# Substitutions in a nanobody against a PqqD family protein

The target was a PqqD family protein from *Desulfatirhabdium butyrativorans*.

Target sequence: MLPFGRRRSATSPVMTRQQALSCVPVKVPSVQATRSESQTVVISYVEPLHPVLSAIRRTFGKAPEGRIRKLELDAMGTSVWDWIDGVATVADLAVRFTERYGVLRQEAELSVSQFLRELGKRGIILLQVPNPLKDPSHGHSE

Starting nanobody, numbered sequentially along the chain: QVQLQESGGGLVQAGGSLRLSCAASGSSISGLPAGWYRQAPGKQREFVAISLPDGTIYAGSVKGRFTISRDNAKNTVYLQMNSLEPEDTAVYYCNVKEEFFIYWGQGTQVTVSA

In silico complex, binder last:
């Protein structure tokens, strides 16, 4: 399994699994989410040549570029979506996924990471990278 | 990974000007969305300005007074702040978005005295 994102340059190292697990997903404000009758989440988003840039443009009131698409999440995806609060890390979501569904930690990390990557590729979420100048362990003392 | 460092903050009297810099290292930020945000004590971080490949967007409260710009040769984003008011007092942060990742700087303090 690849870490979050693709390689950025030919010589740069890829983001490690641990670095990727420390990211914080946030929902893109221009993306709409509704509930189906079965209580799964249905996400409406724009599928353009540059999904993330287009989602950012829409957040700031620019006209949408592309087609509106719908994505219905399954029950597990809906749970992870509902847990995205702009504070929990990918690792935190994986722990909660393990507790909810009784899977091994490594399996949860893989599944949650892949799910979030797929949402990121569609411009539905962004991943906040921990700032190395701020002490990430500041939050660990809670 | 992109690393960002802000500079140029400080104390300035109302009506004055400052230019903030956000120097990027690790990767080129040419063509990437780059923005400025600010946080005053006790408030949530708020949007100030963003530079997109096809133009710029400003918060209403700073439009006409602040200008975002870039120098690709220096891999740096700027915020020119004119006609500063005490209400502009805040820590100013830059960010850059590459694919679906957001990279933040550490912030620089701007204080505008009456």
């Amino acid at each position: 399994m690849l870490p979050f994102g693709r390689r950025r340059s030919a010589t740069s190292p890829v983001m490690t699994r641990q670095q990727a697990l420390s990211c914080v997903p946030v929902k893109v404000p221009s993306v709409q989410a509704t509930r189906s009758e079965s209580q799964t989440v249905v996400i409406s988003y724009v599928e353009p040549l540059h999904p993330v840039l287009s989602a950012i443009r829409r957040t700031f009131g620019k006209a949408p570029e592309g087609r509106i698409r719908k994505l219905e999440l399954d029950a597990m995806g809906t749970s992870v979506w509902d847990w995205i609060d702009g504070v929990a890390t990918v690792a935190d979501l994986a722990v909660r996924f393990t507790e909810r569904y009784g899977v091994l930690r490594q399996e949860a990390e893989l599944s949650v990471s892949q799910f979030l990557r797929e949402l990121g590729k569609r411009g539905i979420i962004l991943l906040q990278v921990p700032n190395p100048l701020k002490d990430p362990s500041h939050g660990h003392s809670e | 990974q992109v690393q960002l460092q802000e500079s140029g903050g400080g104390l300035v009297q109302a009506g004055g000007s400052l230019r903030l810099s956000c120097a990027a290292s690790g990767s080129s930020i040419s063509g990437l969305p780059a923005g400025w945000y600010r946080q005053a004590p006790g408030k949530q971080r708020e949007f100030v300005a963003i530079s997109l490949p096809d133009g710029t967007i400003y918060a209403g409260s700073v439009k006409g007074r602040f200008t975002i710009s870039r120098d690709n040769a220096k891999n740096t984003v700027y915020l020119q702040m004119n006609s500063l008011e005490p209400e502009d007092t805040a820590v100013y942060y830059c960010n850059v978005k590459e694919e679906f990742f957001i990279y933040w700087g550490q912030g620089t303090q701007v204080t505008v005295s009456a």

Every structure and binding outcome here was computed, and none was measured.

## Mutant 1

The substitutions were I to L at position 50 and L to F at 52 in CDR2, plus Y to G at 103 in CDR3. I50 had rested on target F60, L52 had grazed target L53 and its neighbours, and Y103 had covered target V129. With these applied, predicted binding weakened sharply. No reliable pose emerged, and no single substitution could be blamed.

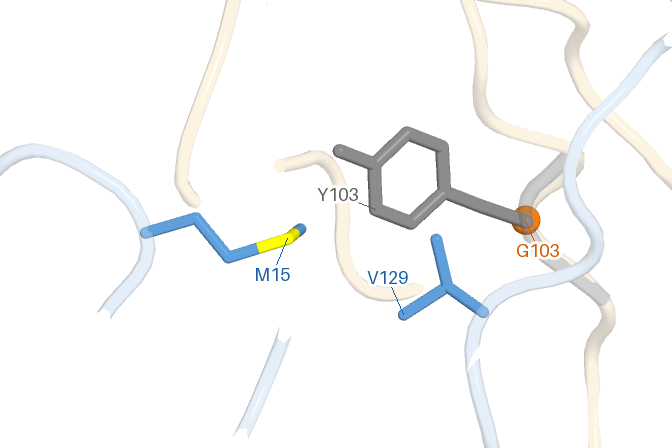
Y to G at 103 on the parent's pose near target M15 and V129, with old side chains gray, new ones orange and target residues blue. Dashes in these pictures mark polar contacts in a single prediction; a bond that most other predictions lack is treated as absent in the text.

## Mutant 2

This mutant combined D to Q at position 54, E to Q at 99 and I to L at 102. D54 had formed a salt bridge with target R57, E99 had made little contact, and I102 had paired backbones with target L127 and V129. Next to the parent sequence, it was predicted to bind about equally well. It docked differently, however, with L102 against target E72, L73 and D74, so it said little about the original site. The parent stayed.

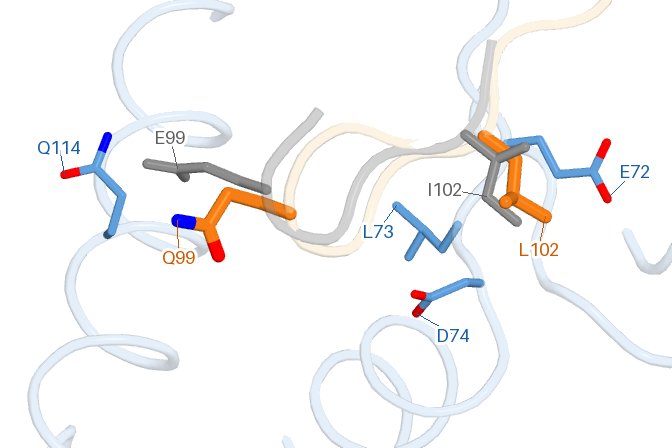
I to L at 102 and E to Q at 99 in the new pose, near target E72, L73, D74 and Q114.

## Mutant 3

Next came L to Q at position 52, I to M at 57 and F to V at 101. L52 had made only glancing contacts, I57 had touched target F60 and K62, and F101 had lain against target M15, L127 and V129. If these were made, the models suggested, binding would be severely compromised. No convincing complex formed, possibly because the ring at 101 was gone.

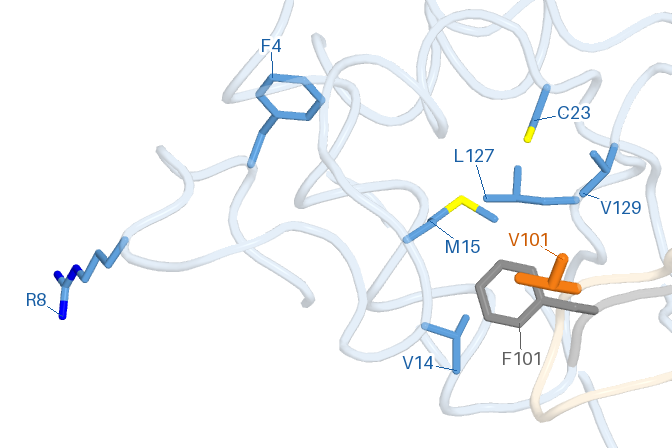
F to V at 101, with target M15, C23, L127 and V129.

## Mutant 4

F to I at position 100 replaced a CDR3 ring that touched target R117, G120, K121, L126 and L127. This binder roughly matched the parent in predicted binding and was not kept. In a shifted pose, I100 still met R117 and G120 and kept the backbone hydrogen bond to L127. An aromatic ring seemed dispensable here.

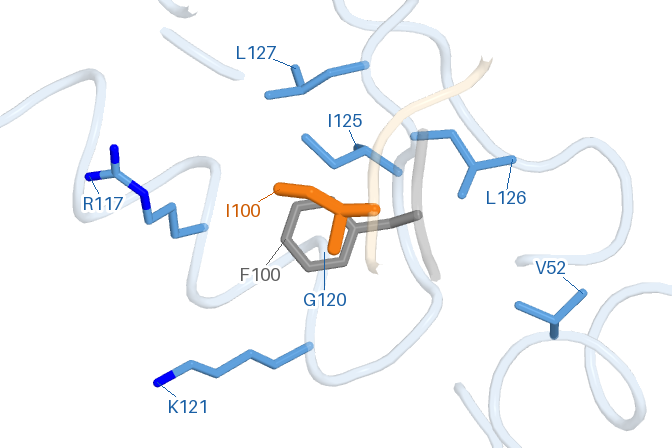
F to I at 100, with target R117, G120, K121 and L127.

## Mutant 5

CDR3 received E to Y at position 98, E to I at 99 and F to W at 101. The glutamates had scarcely engaged the target, whereas F101 had sat on its M15, L127 and V129. When all were applied, modelled binding fell steeply, leaving no trustworthy pose. Tryptophan may have been too bulky, but it was never tested alone.

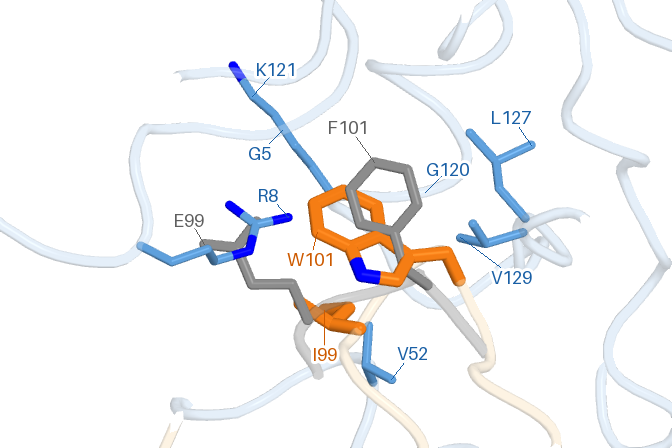
F to W at 101 and E to I at 99 on the parent's pose, near target V52, L127 and V129.

## Mutant 6

F to Y at position 101 added a hydroxyl to the ring lying on target M15, L127 and V129. Compared with the parent, this mutant was predicted to bind better, and it became the parent sequence. Y101 kept those contacts and reached target C23, while binder Q1 gained a hydrogen bond to target Q19. The slightly longer side chain probably filled this nonpolar patch more completely.

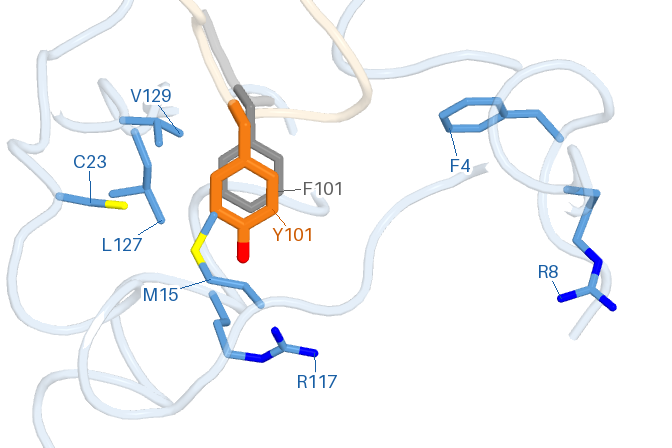
F to Y at 101, with target M15, C23, L127 and V129.

## Mutant 7

Y to T at position 101 put a small polar residue where the ring had met target M15, C23, L127 and V129. Were it made, binding would be expected to suffer greatly. No dependable pose was found, presumably because threonine could not span the patch.

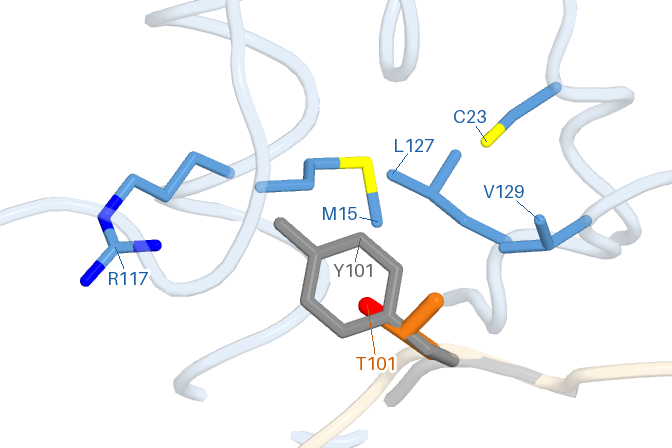
Y to T at 101, with target M15, C23, L127 and V129.

## Mutant 8

The substitutions were S to N at position 28 in CDR1, with K to Y at 97 and I to V at 102 in CDR3. S28 had lacked a steady partner, K97 had touched target I56 and L126, and I102 had touched target L126 and Q128. The resulting binder outbound the parent in the predictions, and all three were carried forward. N28 remained free, Y97 lay on I56, and V102 preserved the packing and backbone pairing. Tyrosine may have suited the greasy surroundings better than lysine, though the contacts did not explain the gain.

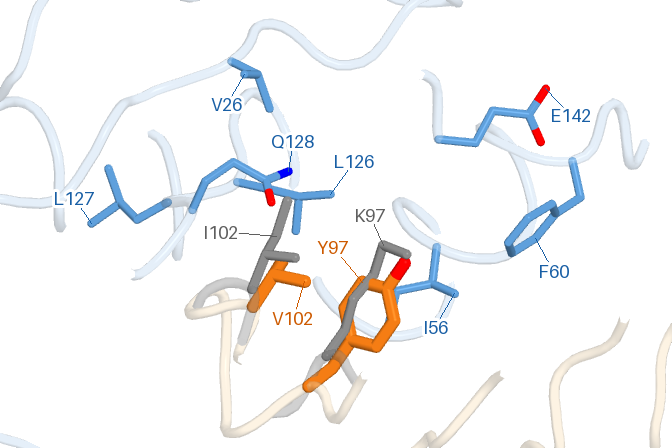
I to V at 102 and K to Y at 97, with target I56, L126 and Q128.

## Mutant 9

I to T at position 50 altered a CDR2 residue resting on target F60. With it applied, predicted binding persisted essentially unchanged, and the parent stayed. T50 lost the contact, perhaps harmlessly because binder F47 and I57 also covered F60.

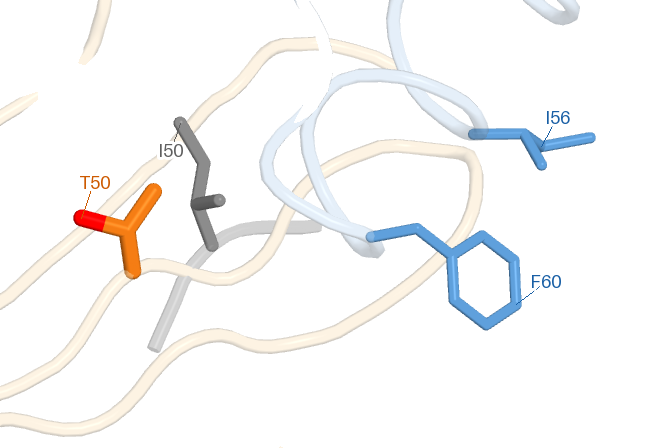
I to T at 50, with target I56 and F60.

## Mutant 10

This mutant carried Y to E at position 97, F to N at 100 and Y to N at 101. The old rings had touched target I56, the helix around G120, and the M15 patch, respectively. Beside the parent, it was predicted to bind far worse. No credible pose remained, probably because polar groups had replaced so much hydrophobic surface.

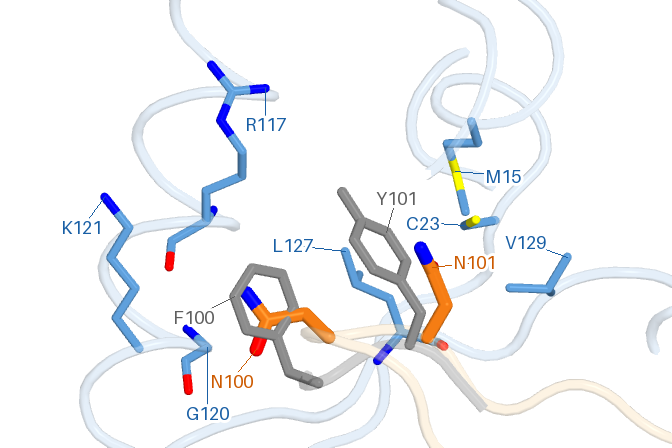
F to N at 100 and Y to N at 101 on the parent's pose, near target M15, G120 and L127.

## Mutant 11

Here the substitutions were G to D at position 31, E to L at 98 and F to M at 100. G31 had no steady contact, E98 had brushed target V14, and F100 had touched target V52, R117, G120, K121 and L127. If made, they would be expected to improve binding, so this became the parent sequence. D31 stayed free, L98 still only brushed V14, and M100 kept all those partners except V52. Flexible methionine may have fitted the helix well, but the credit could not be assigned.

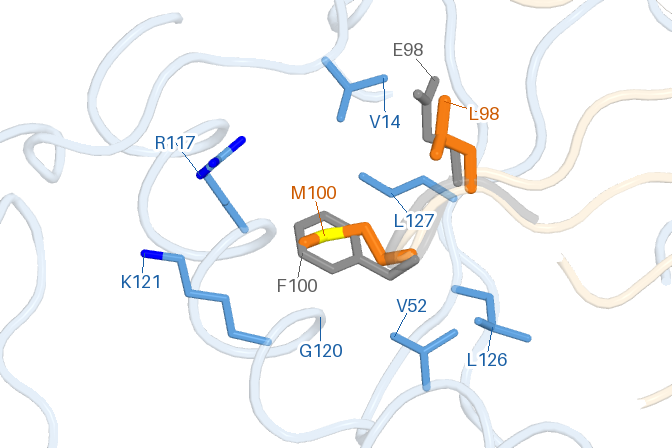
F to M at 100 and E to L at 98, with target V14, R117, G120 and K121.

## Mutant 12

CDR3 received M to S at position 100, V to L at 102 and Y to M at 103. M100 had lain along the target's R117–K121 helix, V102 on its L126 and Q128, and Y103 on its M15 and V129. This binder badly underperformed the parent in the predictions. The backbone hydrogen bonds at 100 and 102 survived, but S100 packed only against G120, L102 lost its packing, and M103 merely grazed V129. Backbone pairing apparently needed side-chain support.

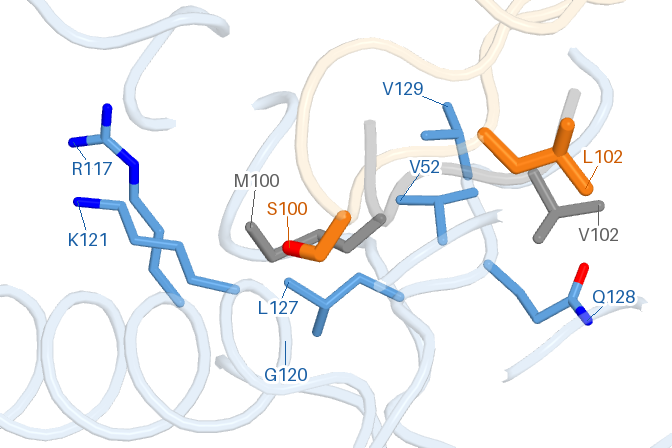
M to S at 100 and V to L at 102, with target G120, L127, Q128 and V129.

## Mutant 13

Y to R at position 101 replaced the ring covering target V14, M15, C23, L127 and V129. When it was applied, computed binding weakened greatly. R101 hydrogen-bonded to the backbone of target P13 but lost V14, C23 and L127. A charged chain was probably a poor stand-in for a flat ring.

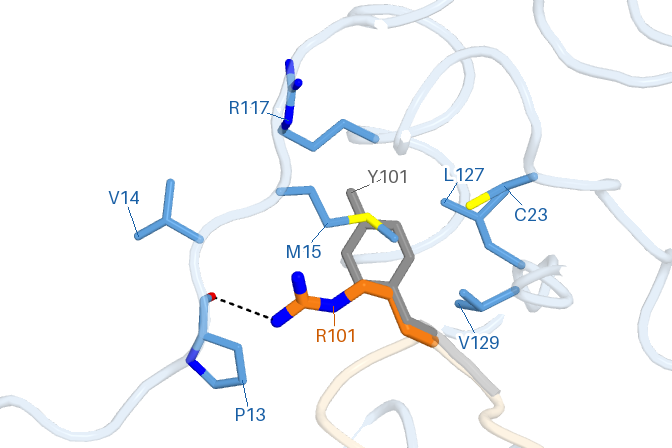
Y to R at 101, with target P13, M15, C23 and V129.

## Mutant 14

Y to V at position 101 placed a small hydrophobic residue on that same target patch. Relative to the parent, predicted binding was much worse. V101 reached only M15 and L127, suggesting that hydrophobicity without enough size was insufficient.

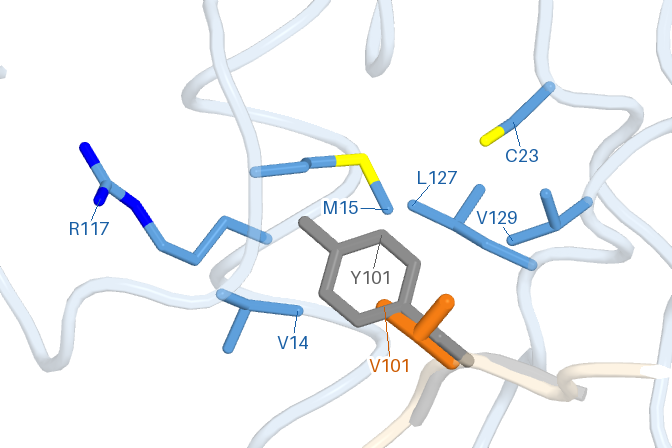
Y to V at 101, with target M15, C23, L127 and V129.

## Mutant 15

The substitutions were I to M at position 57, E to K at 99 and Y to S at 101. I57 had touched target F60 and K62, E99 target V14, and Y101 the M15 patch. If they were made, binding would be expected to drop drastically. M57 kept its partners, K99 left V14, and S101 scarcely reached the patch. Given the single substitutions at 101, the missing ring was the likeliest cause.

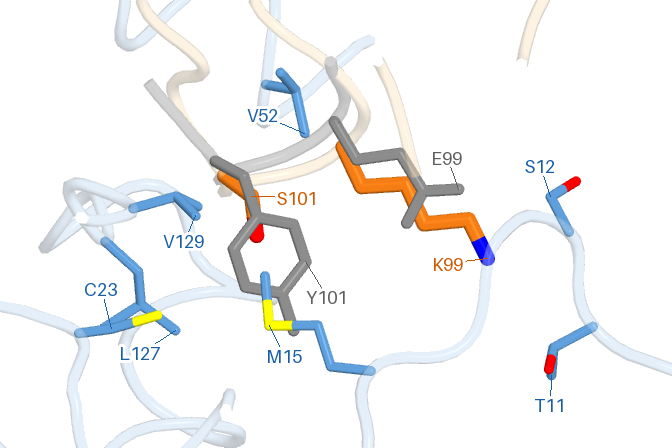
Y to S at 101 and E to K at 99, with target M15, V52, L127 and V129.

## What the target wanted

Mutant 11 was the best design, with a confidently modelled interface and far better predicted binding than the start. It carried N28, D31, Y97, L98, M100, Y101 and V102.

Final sequence: QVQLQESGGGLVQAGGSLRLSCAASGSNISDLPAGWYRQAPGKQREFVAISLPDGTIYAGSVKGRFTISRDNAKNTVYLQMNSLEPEDTAVYYCNVYLEMYVYWGQGTQVTVSA

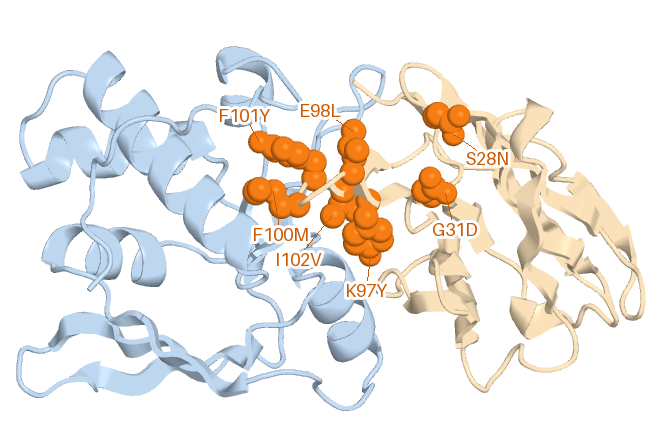
The final complex, with the target pale blue, the binder pale orange and side chains that differ from the start as orange spheres.

The predictions favored a CDR3 whose backbone at 100 and 102 paired with target L127 and V129. Position 101 was the clearest requirement: tyrosine, or less well phenylalanine, spread over target M15, L127 and V129. Position 100 accepted hydrophobic M, F or I against the helix around target G120, and V or I at 102 packed on target L126 and Q128. Tyrosines at 97 and 103 covered target I56 and V129, respectively, though neither was tested alone. Binder F47 and I57 held target F60 and D54 paired with target R57, while position 50 tolerated threonine.

The models argued most firmly against small or charged residues at 101. Tryptophan there, small polar residues at 100 and loss of Y103 also looked risky, but only on evidence from combined substitutions.